Q: What is the target, and where is its site?

A: It is a portion of leucine-rich repeat-containing protein 6. The site covers a row of strands, the adjoining loops and part of a helix. All structures and binding effects here come from computation, with nothing measured in a laboratory.

Q: The target sequence is: MVRITEDMVRKRSEHNEMQISTLEEISLHQQDIERLEYLDKWCRDLKILYLQSNLIPKIENVGRLKKLEYINLALNNVEKIENLEGCESLKKLDLTVNFVGELTSVESLKGLYNFREL

The starting antibody Fv, numbered sequentially along each chain, is: VH: QVQLQESGPGLVKPSETLSLTCTVSGGSISNHYLSWIRQPPGKGLEWIGYIFEERFPIYNPSLKSRVTISVDTAKNQFSLNLNSVTAADTAVYYCARDDLLRGSSGRYTEVMAVWGQGTPVTVSS VL: DIVMTQSPLSLPVTPGEPASMSCRSSQSLVNGYGQNLLDWYLQKPGQSPQLLIYLASNRFSGVSDRFSGSGSGTNFTLKISRVEAEDVGVYYCMQRRQEPYTFGPGTKVDIK

Predicted complex (target, then binder):
Amino acid sequence: MVRITEDMVRKRSEHNEMQISTLEEISLHQQDIERLEYLDKWCRDLKILYLQSNLIPKIENVGRLKKLEYINLALNNVEKIENLEGCESLKKLDLTVNFVGELTSVESLKGLYNFREL
Amino acid sequence: QVQLQESGPGLVKPSETLSLTCTVSGGSISNHYLSWIRQPPGKGLEWIGYIFEERFPIYNPSLKSRVTISVDTAKNQFSLNLNSVTAADTAVYYCARDDLLRGSSGRYTEVMAVWGQGTPVTVSS
Amino acid sequence: DIVMTQSPLSLPVTPGEPASMSCRSSQSLVNGYGQNLLDWYLQKPGQSPQLLIYLASNRFSGVSDRFSGSGSGTNFTLKISRVEAEDVGVYYCMQRRQEPYTFGPGTKVDIK
Repeated sequence: MVRITEDMVRKRSEHNEMQISTLEEISLHQQDIERLEYLDKWCRDLKILYLQSNLIPKIENVGRLKKLEYINLALNNVEKIENLEGCESLKKLDLTVNFVGELTSVESLKGLYNFREL
Repeated sequence: QVQLQESGPGLVKPSETLSLTCTVSGGSISNHYLSWIRQPPGKGLEWIGYIFEERFPIYNPSLKSRVTISVDTAKNQFSLNLNSVTAADTAVYYCARDDLLRGSSGRYTEVMAVWGQGTPVTVSS
Repeated sequence: DIVMTQSPLSLPVTPGEPASMSCRSSQSLVNGYGQNLLDWYLQKPGQSPQLLIYLASNRFSGVSDRFSGSGSGTNFTLKISRVEAEDVGVYYCMQRRQEPYTFGPGTKVDIK
């Protein structure tokens, strides 16, 4: 099971190798990641997060990313749009080629004042 | 049908910057990984790097200190700059766009399926 | 970096005969879905590379069923069941399991 690690984040973010806590942008494209986790603890300043082409089945552990504006989860296994209520700055979510089938799953977006693009 | 076409000077002097542009027609560069690849005369292919939209370029470590890939979404173009060139940078340069292709299991993958014609670049005094 | 090797580097063929070539990687190319992130390209004389096979065994649209790819992990094979004159060129394998993406040195297929 491939998990997000601090070393993975450091290698992928080379511009901020010593202090990932202030990282604002990262691409974890095609890292075989199986669960979205830890970034809400390690990288609270994130604004832009690319996760295309991983194995993530669930949007979770992102609600403390208060500055997150864009998350790209294209080519994953996500089934529901959920757990985004805490992403107060979220403007764009990409779920191209996932398994989202429940219309009620969009309710987690209702309170997001700045959200403009799905 | 999507077409990619490289353009730029065919001759560059040593120590100068090689600048190339890839123009995409019949399709979009948005939501696709975009790559540059080169091939020295009579030799194999070397991946230079890729970029997604305007962000997160990843470069081959062999070239990382000298290369910049950028995107101009308004013109449907992306570009390559390679600084401080030498004769070793003489090559045909290709651009490519990833497409989503479906595998036999039904799962999609990102593949460099669309390539430009290539543009020869010579580094010479 | 994942090192890709190919054998043979030169493959003279007679039209109508089968041809086979191999590609090896220094690390497994299997992702979490069980897919082999290995593609084959053909570069005909004077042309840019064109996609032939993706994910080790899937023919790209428009590619003749004379071409077949197989293998997994670190060992991959491309076969041509009946070589035709238009098959002349250099065949490259490429891995996209991790950056930097790397190509093999190529197998040059020529008519005897």

Would Y to D at heavy position 33, with Y to N at light position 33, be considered affinity-maturing?

A: No, predicted affinity erodes sharply. Heavy Y33, in CDR-H1, rests against target H29 and Q52. Light Y33, in CDR-L1, lies against target N54, L55 and N77, hydrogen-bonding to N77 and the N54 backbone. With both rings replaced by small polar groups, no reliable pose emerges, and this variant cannot tell us which swap is responsible.

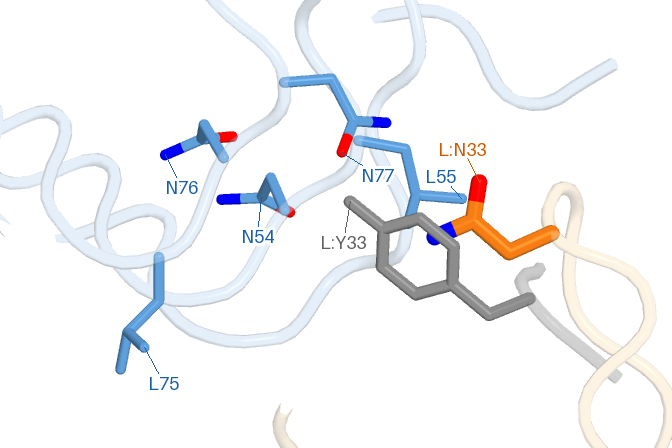
Y to N at light position 33 is shown near target N54, L55 and N77, with the old side chain gray, the new one orange and target residues blue. Only one of the repeated predictions is pictured each time, with dashes for its possible hydrogen bonds; the description keeps to bonds found in a majority of the models.

Q: Is binding enhanced by R to P at heavy position 55, with A to D at heavy position 113?

A: No, predicted binding is essentially unaltered, so the starting design remains the incumbent. In CDR-H2, proline trades arginine's salt bridge to target E25 and contact with I48 for simple packing against E25. Position 113, in CDR-H3, makes no lasting contact either way. The salt bridge appears dispensable.

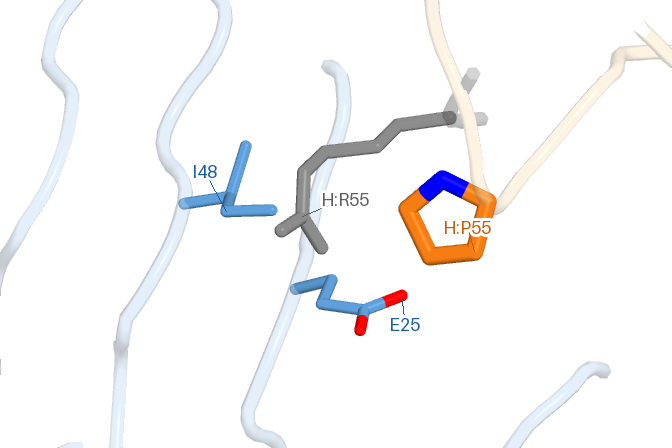
R to P at heavy position 55 is shown beside target E25 and I48, with the old binder overlaid on the new pose.

Q: Does Y to D at heavy position 33, with E to Y at heavy position 110, weaken or strengthen binding?

A: It greatly weakens predicted binding. Heavy E110, in CDR-H3, hydrogen-bonds to target H29 and S53 and leans on L75. Both swaps thus alter partners of H29, which may explain why the complex can no longer be placed with confidence.

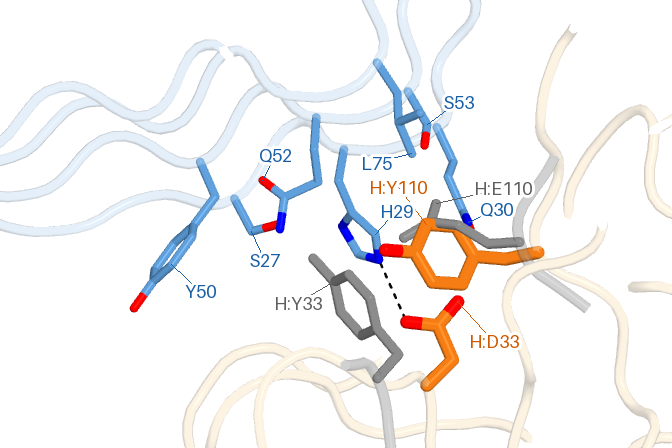
Y to D at heavy position 33 and E to Y at heavy position 110 appear with target H29, Q52, S53 and L75.

Q: Would Y to S at heavy position 33 mature affinity?

A: No, computed affinity falls steeply, and no dependable pose remains. This swap stands alone, so the loss belongs to position 33. Serine keeps a hydroxyl but lacks the ring that covers target H29 and Q52, suggesting that the ring is what matters.

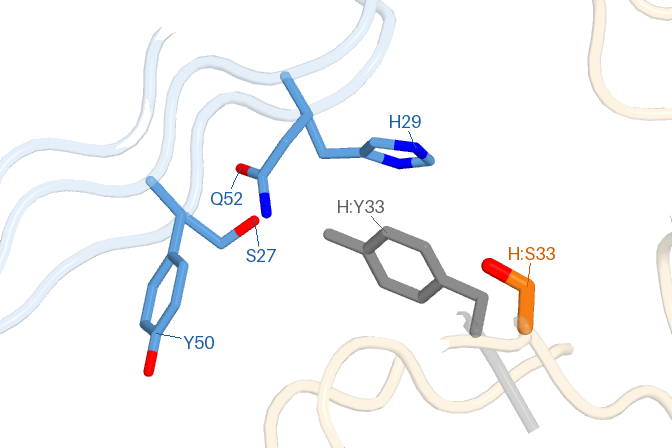
Y to S at heavy position 33 is shown among target S27, H29, Y50 and Q52.

Q: Is binding enhanced by N to T at heavy position 31, with E to N at heavy position 110?

A: No, modelled binding is greatly diminished, and the pose becomes uncertain. Heavy N31, in CDR-H1, only grazes target D94. That makes position 110 the likelier cause, since asparagine is shorter and uncharged and may miss target H29 and S53.

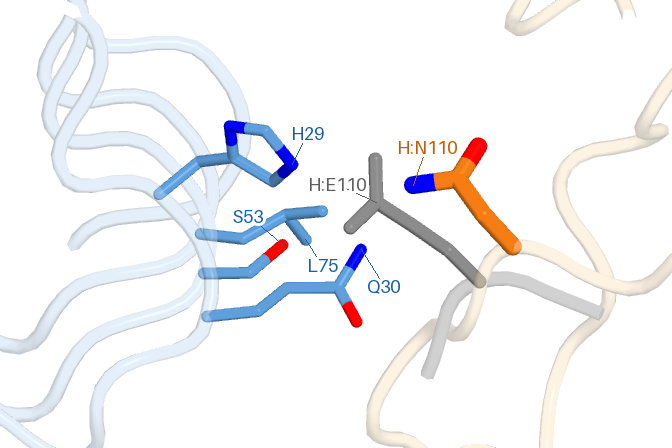
E to N at heavy position 110 is shown near target H29, S53 and L75.

Q: Does E to D at heavy position 110, with Y to R at light position 101, weaken or strengthen binding?

A: It weakens predicted binding severely, leaving no trustworthy pose. Aspartate keeps the charge but is one carbon shorter, so reach may matter. However, light Y101 in CDR-L3 brushes target H29 and Q30, and an arginine there could also be disruptive.

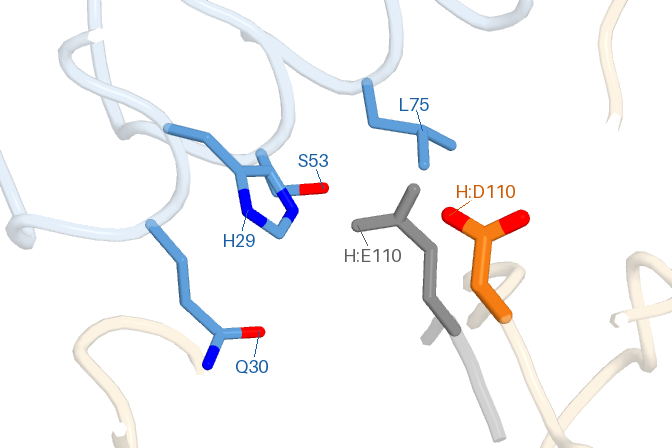
E to D at heavy position 110 is shown with target H29, Q30, S53 and L75.

Q: Would Y to D at heavy position 33, by itself, be affinity-maturing?

A: No, predicted affinity erodes drastically, again without a settled pose. Like serine, aspartate probably leaves target H29 and Q52 uncovered. This swap alone is enough to account for both earlier variants containing it, so they say little about its companion swaps.

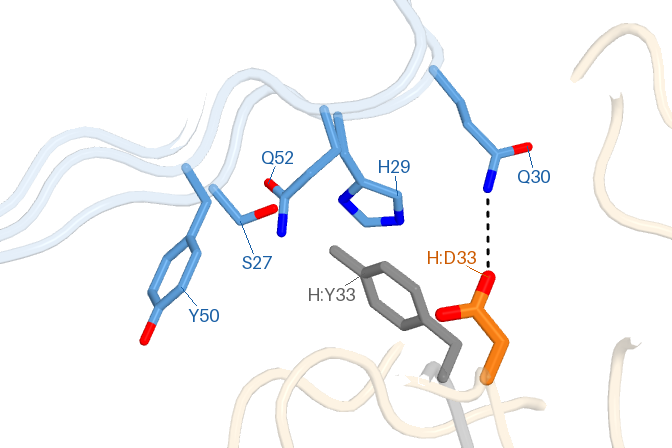
Y to D at heavy position 33 appears beside target H29, Y50 and Q52.

Q: Is binding enhanced by Y to F at heavy position 33, with R to H at light position 96?

A: Yes, predicted binding is enhanced, and this variant becomes the incumbent. Phenylalanine stays against target H29, though contact with Q52 lapses. In CDR-L3, histidine keeps the backbone hydrogen bond to target Q30. Light L37 also gains contact with Q30, while heavy Y50 stops packing against H29. Neither swap can claim the gain alone, but the hydroxyl at heavy 33 seems unnecessary.

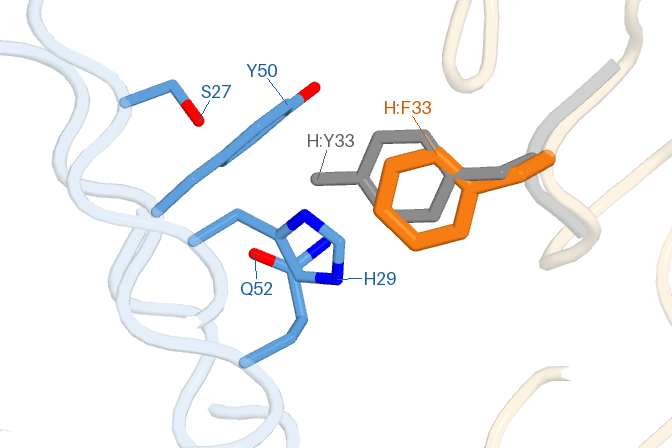
Y to F at heavy position 33 is shown with target S27, H29, Y50 and Q52.

Q: Does E to N at heavy position 53 weaken or strengthen binding?

A: It weakens computed binding greatly, and the incumbent stands. Heavy E53, in CDR-H2, hydrogen-bonds to target Y50, whereas asparagine yields no credible pose. Glutamate's length, its charge or both probably suit this patch, which has target K92 nearby.

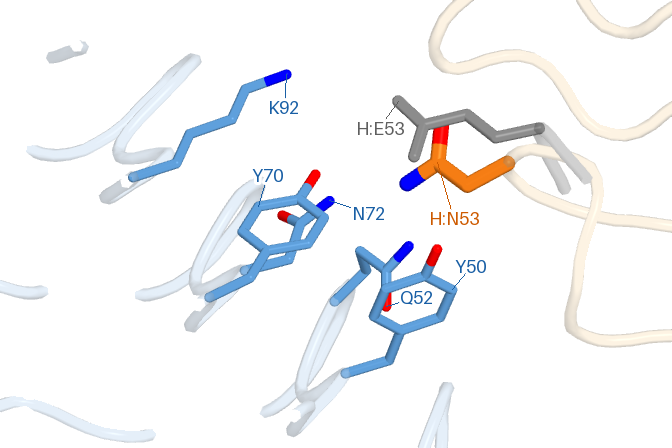
E to N at heavy position 53 is overlaid on the earlier pose, near target Y50, Y70 and K92.

Q: Would N to K at light position 31, with Y to M at light position 33, mature affinity?

A: No, predicted affinity drops heavily. Lysine replaces a faint touch on target D32 with a hydrogen bond to the S53 backbone, but methionine holds none of tyrosine's contacts with N54, L55 and N77. Light G32 also loses its backbone bond to target D32, light L37 leaves Q30, and heavy K64 loses its salt bridge to E14. The damage may reflect this wider shift more than the missing ring.

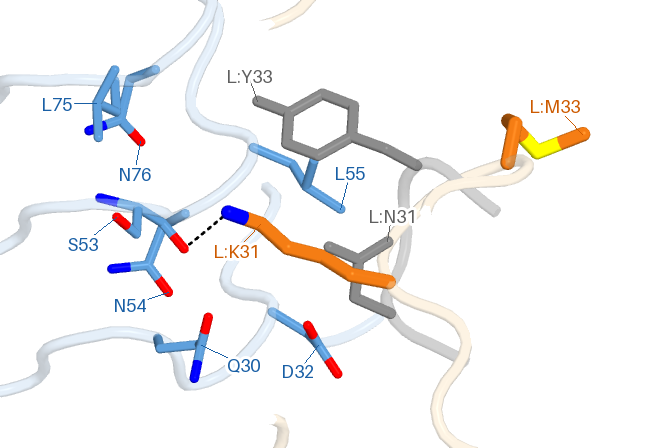
N to K at light position 31 and Y to M at light position 33 appear with target D32, S53, N54 and L55.

Q: Is binding enhanced by N to Y at light position 31?

A: No, modelled binding is essentially unaltered, and the swap is not kept. The tyrosine nestles against target Q30, D32 and S53 and hydrogen-bonds to the backbone of Q31, D32 and S53. Meanwhile, light Y33 loses its hold on target N54, so gains and losses may cancel.

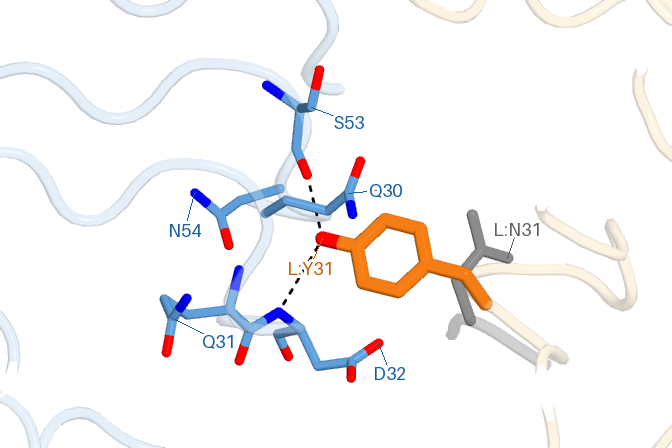
N to Y at light position 31 is shown among target Q30, Q31, D32, S53 and N54.

Q: Does R to M at heavy position 55, with Y to A at light position 33, weaken or strengthen binding?

A: It strengthens predicted binding, giving a new incumbent. Methionine gives up the salt bridge to target E25 and lies against S27 and Y50, with its backbone hydrogen-bonded to Y50. A flexible nonpolar chain plausibly suits that aromatic surface. Heavy E53 switches from target Y50 to Y70, heavy F56 moves from I26 and S27 toward S13, and heavy F33 regains Q52. Alanine merely skims target L55, so the light tyrosine is dispensable in this combination, though neither swap is isolated.

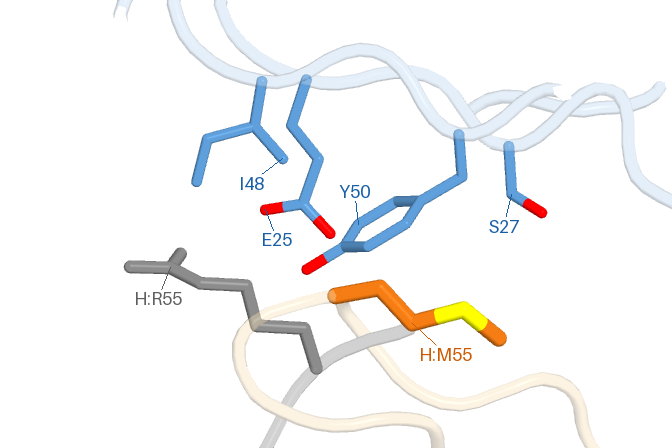
R to M at heavy position 55 is shown with target E25, S27, I48 and Y50.

Q: Would F to M at heavy position 33, with G to M at light position 32, be affinity-maturing?

A: No, expected affinity erodes. The heavy methionine keeps target H29 but loses Q52. The light one retains the backbone bond to target D32 and adds packing with V2, D32 and L55. Heavy E53, however, loses Y70 and a salt bridge to target K92, and heavy F56 leaves S13. The result fits a preference for a ring at heavy 33, though replacing the flexible glycine could also cost something.

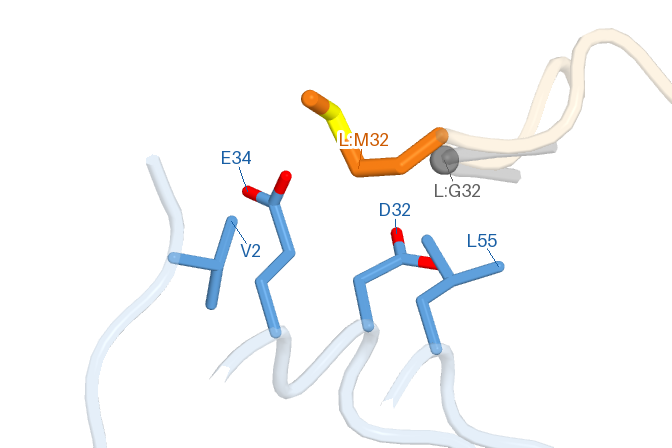
G to M at light position 32 appears near target V2, D32 and L55.

Q: Is binding enhanced by R to Y at light position 97, with E to D at light position 99?

A: No, predicted binding is sharply diminished. Light R97, in CDR-L3, forms a salt bridge with target D32 and a backbone bond to Q30, while tyrosine hardly reaches either. Aspartate preserves the salt bridge to target R12, so losing arginine is the likelier cause. Heavy E53 also lets go of target Y70 and K92.

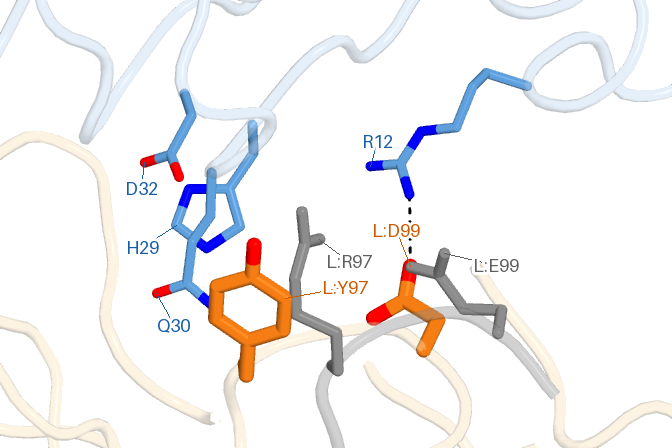
R to Y at light position 97 and E to D at light position 99 are shown with target R12, Q30 and D32.

Q: Does F to Y at heavy position 56 weaken or strengthen binding?

A: It greatly strengthens predicted binding, and this variant becomes the incumbent. The CDR-H2 ring moves from target S13, E14 and E25 to H15, keeping its backbone bond to E25. Framework heavy K64 regains its salt bridge to target E14, and heavy E110 adds packing against H29, although the links from heavy E53 to K92 and light L37 to Q30 lapse. A hydroxyl may suit this polar loop, but it forms no evident hydrogen bond, so the contacts only partly explain the gain.

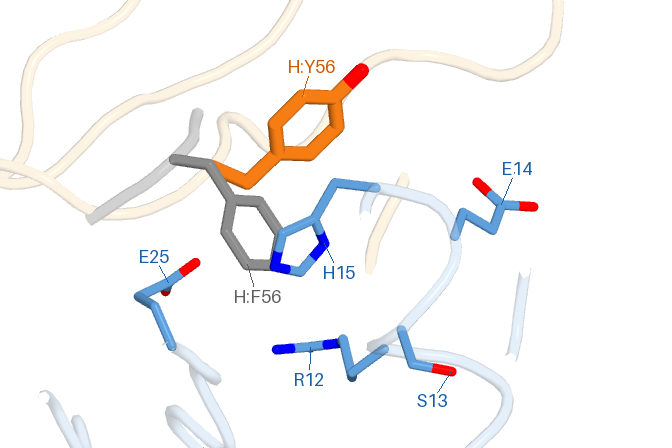
F to Y at heavy position 56 is shown near target S13, E14, H15 and E25.

Q: Which design is best overall?

A: That incumbent, with heavy F33, M55 and Y56 and light A33 and H96. It has a confidently modelled interface and is predicted to bind far better than the start.

Its sequence is: VH: QVQLQESGPGLVKPSETLSLTCTVSGGSISNHFLSWIRQPPGKGLEWIGYIFEEMYPIYNPSLKSRVTISVDTAKNQFSLNLNSVTAADTAVYYCARDDLLRGSSGRYTEVMAVWGQGTPVTVSS VL: DIVMTQSPLSLPVTPGEPASMSCRSSQSLVNGAGQNLLDWYLQKPGQSPQLLIYLASNRFSGVSDRFSGSGSGTNFTLKISRVEAEDVGVYYCMQHRQEPYTFGPGTKVDIK

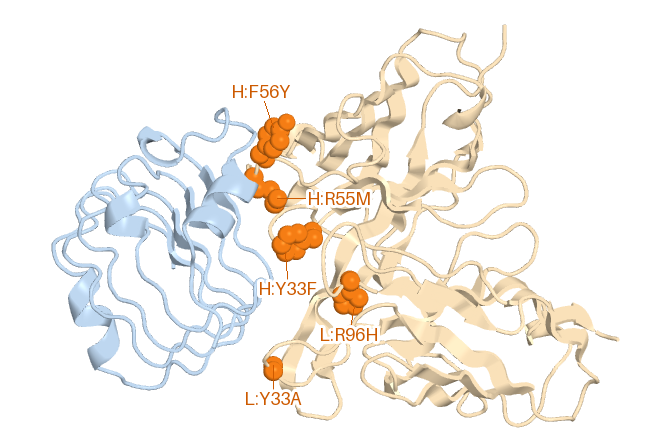
The whole final complex is shown with the target pale blue, the binder pale orange and the changed side chains as orange spheres.

Q: What does this target want from a binder?

A: The predictions favor an aromatic ring at heavy 33 over target H29 and Q52, glutamate at heavy 53 near target Y50 and Y70, and tyrosine at heavy 56 beside target H15. Single swaps support those choices.

On evidence from paired swaps, they also favor glutamate at heavy 110 for target H29 and S53, arginine at light 97 for target D32, and methionine at heavy 55 against target Y50. An acid at light 99 pairs with target R12, while light G32 and H96 bond through their backbones to target D32 and Q30.

They disfavor small polar residues at heavy 33, shorter replacements for the glutamates at heavy 53 and 110, and losing the positive charge at light 97. Added bulk at light 31 or 32 brings new contacts but no predicted gain in these variants.